The starting design was a 79-residue minibinder that lay against its target, a bacterial RES domain-containing protein, using mainly its first and third helices. Every structure here is a computed model, and every binding outcome is a prediction from such models, not a measurement.

Target sequence: MVLWRISNHRTLDGLGGMRASGRWSSRGRPVVYCAPDPSTALLETLVHLEVDTEDIPDAFQWLRISVPEDIALHNADITYLPQDWGQHPHLTQVYGDRWLADGAAPLLLVPSVLVPETWNVLLNPRHPAAARCTISATYRYPLDTRLSQRPRSPS

Starting binder sequence: GVDEEEKKFFLSLFKGLALALEIIMARNPKGSKRYKAAKKLLKYVQKKIKEFEKDDKATEDDYEKAFRDIMSEILDIMF

Modelled complex:
Amino acid sequence: MVLWRISNHRTLDGLGGMRASGRWSSRGRPVVYCAPDPSTALLETLVHLEVDTEDIPDAFQWLRISVPEDIALHNADITYLPQDWGQHPHLTQVYGDRWLADGAAPLLLVPSVLVPETWNVLLNPRHPAAARCTISATYRYPLDTRLSQRPRSPS
Amino acid sequence: GVDEEEKKFFLSLFKGLALALEIIMARNPKGSKRYKAAKKLLKYVQKKIKEFEKDDKATEDDYEKAFRDIMSEILDIMF
Repeated sequence: MVLWRISNHRTLDGLGGMRASGRWSSRGRPVVYCAPDPSTALLETLVHLEVDTEDIPDAFQWLRISVPEDIALHNADITYLPQDWGQHPHLTQVYGDRWLADGAAPLLLVPSVLVPETWNVLLNPRHPAAARCTISATYRYPLDTRLSQRPRSPS
Repeated sequence: GVDEEEKKFFLSLFKGLALALEIIMARNPKGSKRYKAAKKLLKYVQKKIKEFEKDDKATEDDYEKAFRDIMSEILDIMF
């Protein structure tokens, strides 16, 4: 299985989760958010940038993550969540926080809010089997065209 | 050219850009500046996908340039 993540850090240690929350996690635990393909990773990133315009990166960097076929993978059971669960991040955060704390599996399939019938995957770096997931390739593309058109100060 | 895996990667990116433009259109009123710009760019991206699918001689530089140009326009529409 192959997973994808956009990040300028070539690691799966999930340390960003110590300082920031996500839809499925409160801040204070290591976690890695992964997508099933490069396009889903891109879409998730663009929607995040729309909300926080101050963090436009100078490049997009895809991490290709190799996952062993026999790795334990749990599925998020959202049948008990409201139909509009995508609008209630505190409910999905409680779910993901419990999963991370329990440490029952290295990977959790969670539904994507943005792409119908698509799953994203949480990786728990504190689970021993998470070390079996490795970055197999990196694809980096600069976003320099927009910056080269900035007005210069007159002298 | 590029190999088949690299071609699949780039085509996936362009399809992701098309989806992003569809989301922009859905979130903005018809006739708005953002809606019209996203619709025009979506038609261009869909055309590029078809062209690249048929082009076995396109290089990595060709794909990367197209991606950067389209991404720059999407960012201008969003911000």

On the binder's first helix, Phe9 nestled among target residues Trp4, Pro38, Trp62, Tyr139 and Tyr141, and Ser12 hydrogen-bonded to the backbone of target Ser39. Binder Phe10, Leu13, Leu17 and Ile23 added nonpolar contacts, while Glu5 and Arg27 formed salt bridges with target Arg64 and Glu50, respectively. From the third helix, Glu64 and Phe67 leaned on target Tyr141, and Met71 met target Leu46, Phe60 and Leu143. The binder's last residues, Met78 and Phe79, rested around target Glu50.

The first trial put lysine in place of the binder's Arg27. After this mutation, predicted affinity was about the same. Lysine kept the positive charge but lost the salt bridge to target Glu50, which suggests that the bridge contributed little. Arg27 stayed.

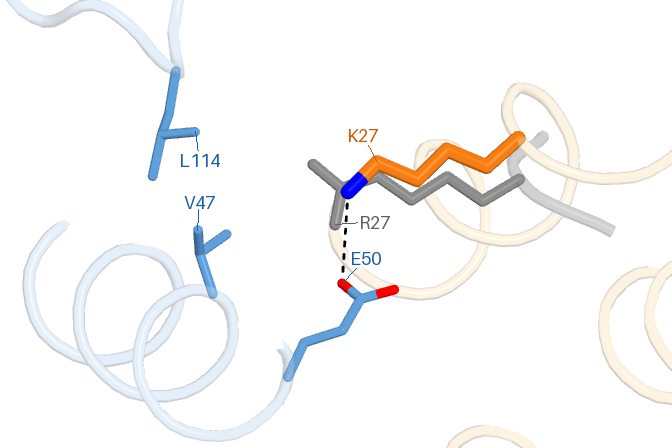
Lysine (orange) in place of binder Arg27 (gray), with target Val47, Glu50 and Leu114 in blue. Throughout, dashed lines are the polar contacts of just the one model drawn; the text goes by what most predictions agree on, which may be fewer bonds.

Next came valine in place of Ile74, on the binder's third helix. Its predicted effect on binding was strongly favorable, and it was carried forward. Isoleucine had made no lasting target contact, and valine only grazed target Leu46, while binder Leu13 came away from target Pro38. These contacts do not explain so large a gain.

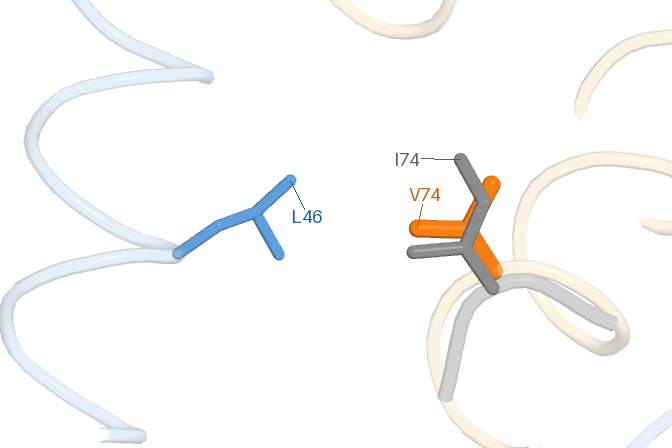
Valine in place of binder Ile74, with target Leu46.

The following trial put tryptophan in place of binder Phe10, and the computed verdict was a large loss. Either ring lay against target Tyr141, but with tryptophan present, binder Phe67 lost target Trp62 and Tyr141, and binder Ser12 lost target Pro38. Despite new contacts elsewhere, the bigger ring probably crowded its neighbors.

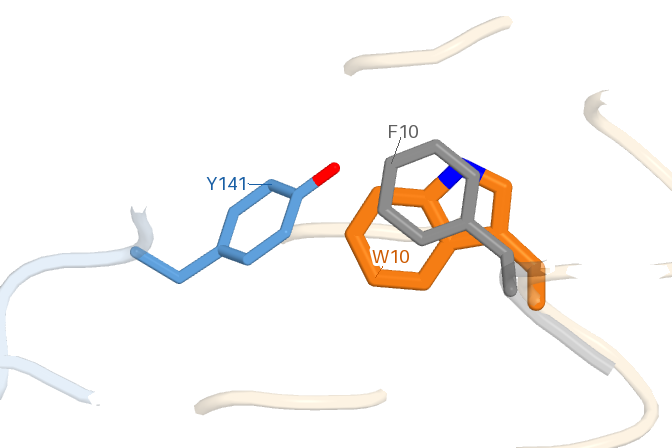
Tryptophan in place of binder Phe10, with target Tyr141.

Compared with the best design so far, the binder carrying tyrosine in place of Arg68 showed a gain in predicted affinity, and the mutation was kept. From the third helix, arginine had only brushed target Pro142. Tyrosine settled against target Tyr141, Pro142 and Leu143 and hydrogen-bonded to the proline's backbone, so a ring with a polar tip appeared to suit this patch. Farther away, binder Ile23 reached target Leu114, and binder Arg34 formed a salt bridge with target Glu50.

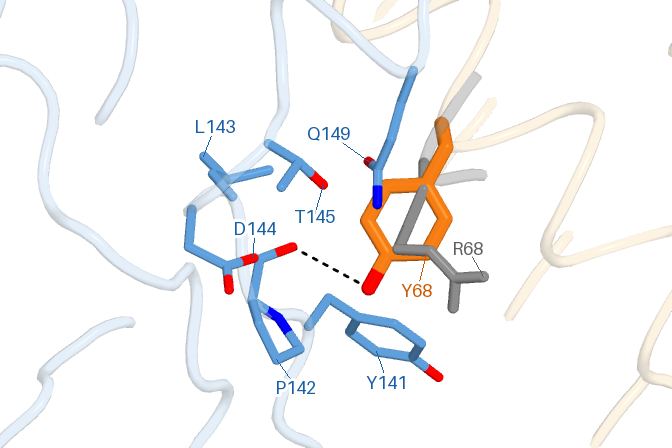
Tyrosine in place of binder Arg68, with target residues including Tyr141, Pro142 and Leu143.

Once threonine stood in place of binder Ser12, binding was expected to fall far below that of the best design so far. Threonine still touched target Pro38, but the hydrogen bond to the backbone of target Ser39 disappeared, as did the contact between binder Ile23 and target Leu43. The added methyl group may have kept the hydroxyl from pointing toward its partner.

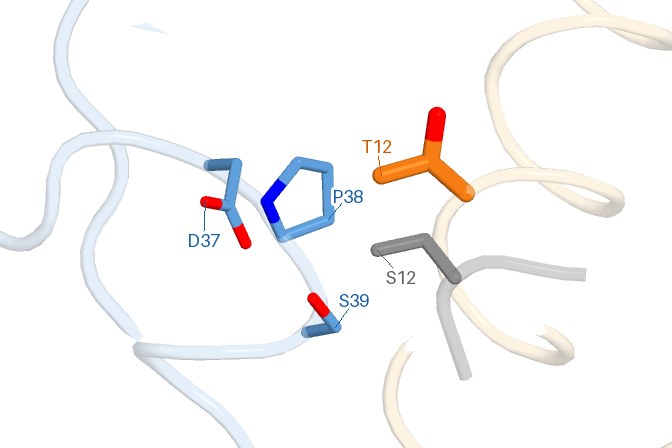
Threonine in place of binder Ser12, with target Asp37, Pro38 and Ser39.

With tyrosine in place of its Leu17, the binder was predicted to hold more loosely. Leucine had rested on target Leu42, and tyrosine reached target Leu46 as well. Touching more of the target did not help, perhaps because a bulky ring bearing a hydroxyl fitted poorly among these leucines.

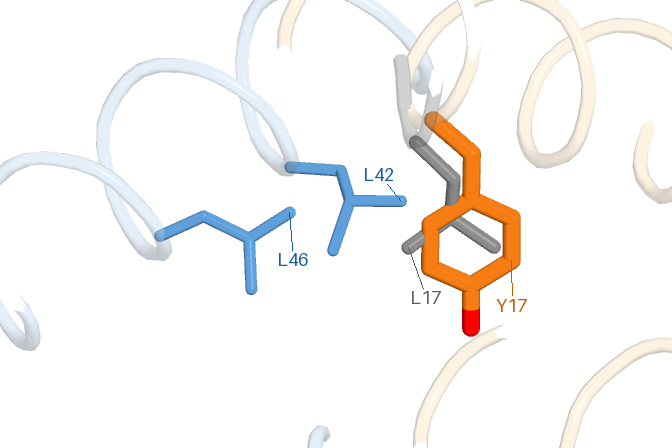
Tyrosine in place of binder Leu17, with target Leu42 and Leu46.

After arginine was put in place of binder Ser12, modelled affinity was much lower. The long side chain merely skimmed target Pro38 and Ser39, giving up serine's close fit and its hydrogen bond. Together with the threonine result, this suggested a site with room for only a small hydrogen-bonding group.

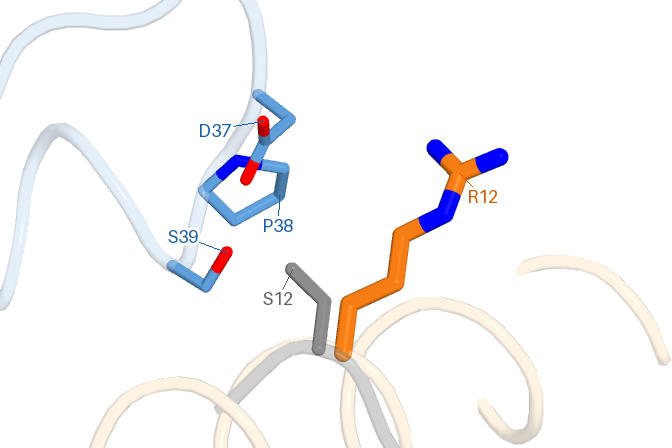
Arginine in place of binder Ser12, with target Asp37, Pro38 and Ser39.

Methionine in place of Leu75, on the binder's third helix, had an unfavorable effect on predicted binding. Both side chains lay against target Ile56, and the variant even gained salt bridges from binder Glu5 and Arg27 to target Arg64 and Glu50. The contacts leave this loss unexplained.

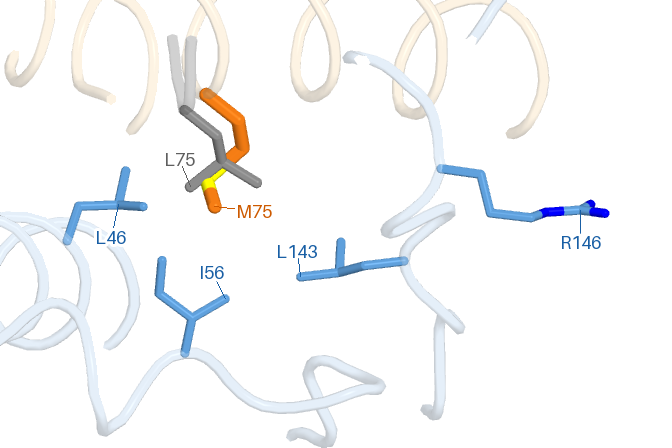
Methionine in place of binder Leu75, with target Leu46, Ile56, Leu143 and Arg146.

For valine in place of Leu13, on the binder's first helix, the computed verdict was a gain, and it joined Val74 and Tyr68 in the best design so far. Valine preserved leucine's contact with target Trp62. Binder Glu5 recovered its salt bridge to target Arg64, which had lapsed since the start, while binder Ile23 left target Leu114. A shorter side chain may have let the helix sit more comfortably, though the contacts offer no firm explanation.

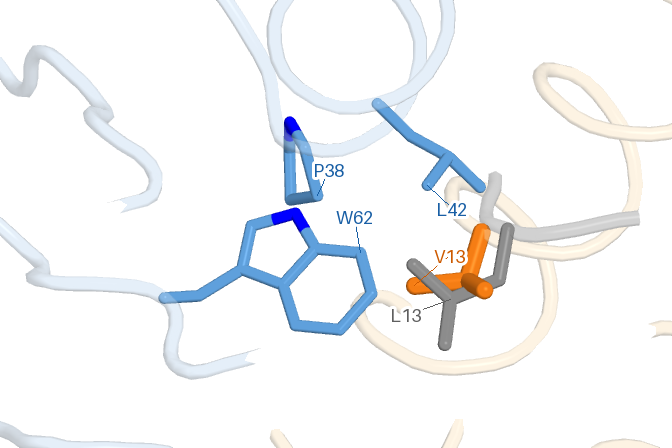
Valine in place of binder Leu13, with target Pro38, Leu42 and Trp62.

Against this updated design, the binder with leucine in place of Glu5 showed essentially no change in predicted affinity. The salt bridge to target Arg64 vanished, and leucine found no stable partner. As in the trial at binder Arg27, a charge pair seemed dispensable, possibly because water competes well for exposed charges. Glu5 was retained.

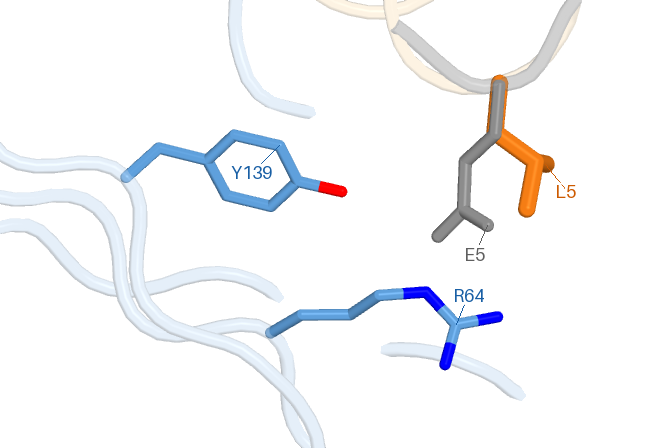
Leucine in place of binder Glu5, with target Arg64 and Tyr139.

With glutamine in place of binder Phe9, binding was expected to drop sharply. Phenylalanine had filled the pocket formed by target Trp4, Pro38, Trp62, Tyr139 and Tyr141. The variant could not be placed reliably on the target, so there were no new contacts to interpret. A flexible, polar amide was presumably a poor substitute for a nonpolar ring in such aromatic surroundings.

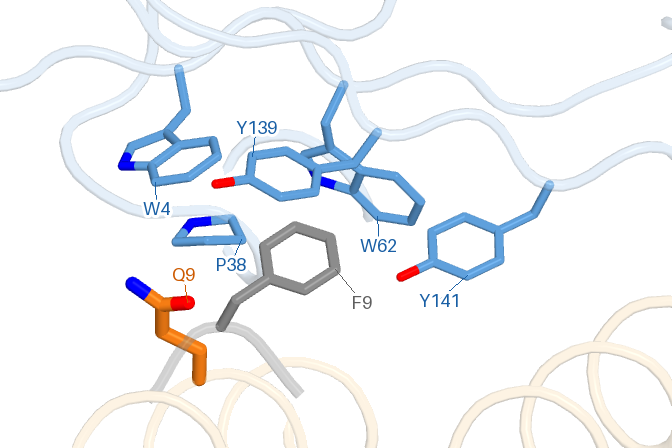
Glutamine in place of binder Phe9, with target Trp4, Pro38, Trp62, Tyr139 and Tyr141.

Tryptophan in place of Asp76, near the end of the binder's third helix, left predicted binding on par with the best design so far. Aspartate had no consistent target partner, whereas tryptophan lay against target Arg150. Aromatic rings often pair well with arginine, but this contact brought no evident benefit, and the mutation was not kept.

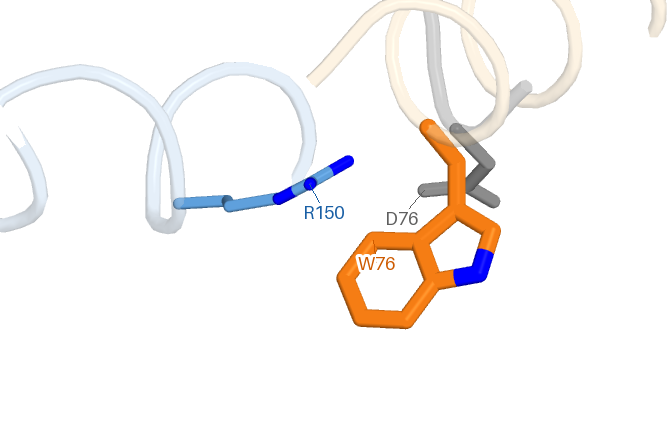
Tryptophan in place of binder Asp76, with target Arg150.

After aspartate went in place of binder Leu17, computed affinity was far lower. Nonpolar contact with target Leu42 gave way to a hydrogen bond with target Ser39, and the binder moved. Its Ser12 lost the bond to the target backbone, and its Val13 left target Trp62. Burying a charge beside leucine was probably costly. Given the tyrosine result too, this position seemed to prefer a moderately sized, wholly nonpolar side chain.

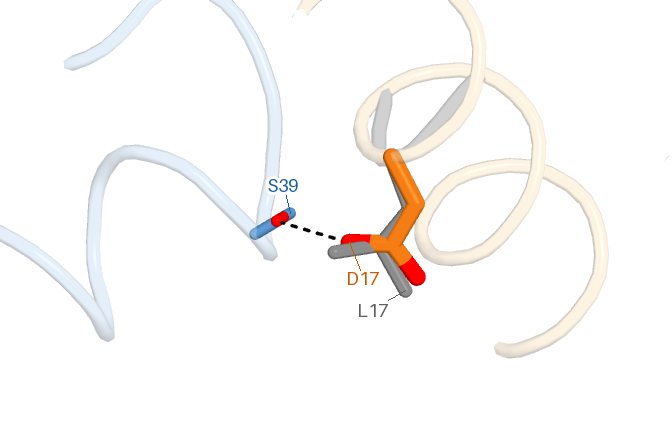
Aspartate in place of binder Leu17, with target Ser39 and the old binder laid onto the new pose.

The predicted effect of tyrosine in place of binder Phe9 was strongly unfavorable. Although only a hydroxyl was added, the ring no longer held any stable contact with the target's aromatic pocket. The binder shifted, and its Gly16 lost a backbone hydrogen bond to target Ser39. The pocket apparently accommodated neither this longer, polar-tipped ring nor the earlier amide.

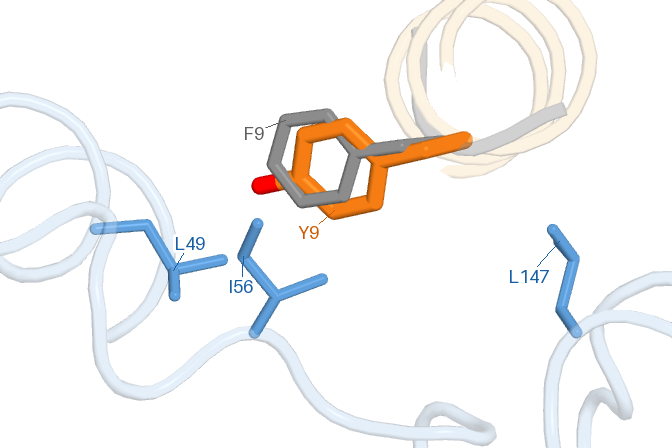
Tyrosine in place of binder Phe9, with target Leu49, Ile56 and Leu147 and the old binder laid onto the new pose.

Another trial put glycine in place of Ala20, on the binder's first helix. The verdict was a predicted loss. Alanine had lightly touched target Leu43 and Leu46, and glycine kept only the faint contact with Leu43. Removing the methyl group may have left a gap, and glycine also tends to destabilize helices.

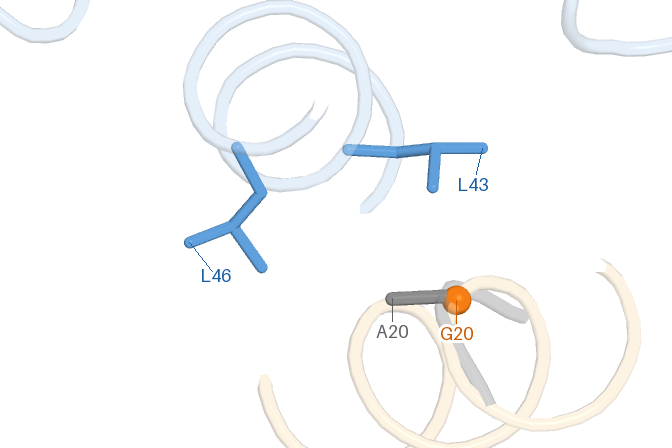
Glycine in place of binder Ala20, with target Leu43 and Leu46.

Relative to the best design so far, the binder with phenylalanine in place of Tyr68 lost predicted affinity. The ring still lay against target Tyr141 and Pro142, but without a hydroxyl it could not hydrogen-bond to the proline's backbone. Because the other contacts held, this comparison suggests that the bond was part of tyrosine's advantage.

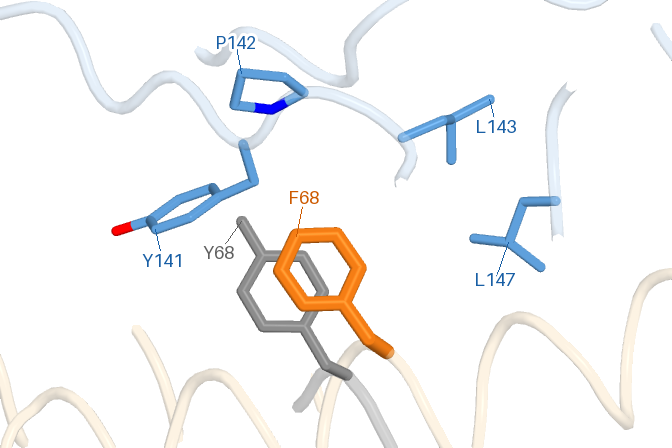
Phenylalanine in place of binder Tyr68, with target Tyr141, Pro142, Leu143 and Leu147.

Once isoleucine was in place of binder Ala20, binding was expected to decrease greatly. It made fuller contact with target Leu43, but binder Ser12 and Gly16 lost their hydrogen bonds to target Ser39, and binder Tyr68 traded target Tyr141 for Asp144. The branched side chain may have propped the first helix away from the target.

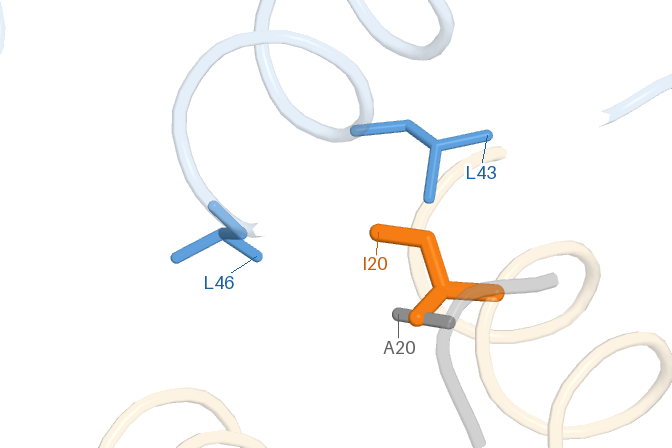
Isoleucine in place of binder Ala20, with target Leu43 and Leu46.

With glutamine in place of its Ala20, the binder was predicted to hold far more loosely than the best design so far. Glutamine met target Val115 instead of Leu43 and Leu46, and the binder changed position, losing the Ser12 hydrogen bond and the contact between its Val13 and target Trp62. Taken together, the mutations here suggested a space that suited a methyl group and little more.

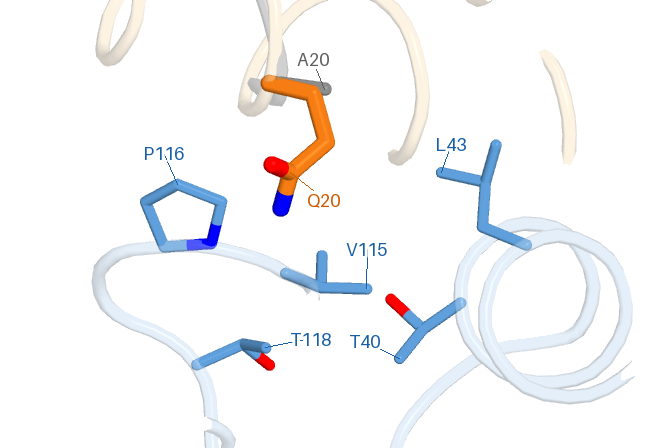
Glutamine in place of binder Ala20, with target Thr40, Leu43, Val115, Pro116 and Thr118 and the old binder laid onto the new pose.

The best design overall carried valine in place of Leu13, tyrosine in place of Arg68 and valine in place of Ile74. It was predicted to bind far better than the starting design, and its interface was modelled with confidence.

Final binder sequence: GVDEEEKKFFLSVFKGLALALEIIMARNPKGSKRYKAAKKLLKYVQKKIKEFEKDDKATEDDYEKAFYDIMSEVLDIMF

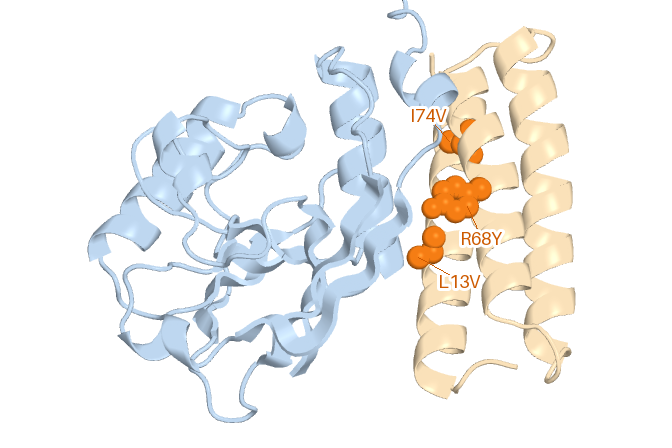
The final complex, with the target in pale blue, the binder in pale orange, and the side chains of binder Val13, Tyr68 and Val74 as orange spheres.

Against this target, the predictions favor a first helix with closely sized side chains. They call for phenylalanine at binder position 9 in the target's aromatic pocket, phenylalanine over tryptophan at 10, and serine at 12 to bond with the backbone of target Ser39. Farther along the binder, they favor valine at 13 against target Trp62, leucine at 17 against target Leu42, and alanine at 20 beside target Leu43 and Leu46.

On the binder's third helix, they favor tyrosine at 68, with its ring against target Tyr141 and Pro142 and its hydroxyl available to the target backbone. They also prefer valine to isoleucine at 74 and leucine to methionine at 75, for reasons the contacts do not reveal. The salt bridges from binder positions 5 and 27 each appeared to matter little, as did an added ring at 76. The binder changes that the predictions warn against are polar groups at 9 and 17, extra bulk at 10, 12 and 20, glycine at 20, and the loss of the hydrogen bonds that Ser12 and Tyr68 make to the target's backbone.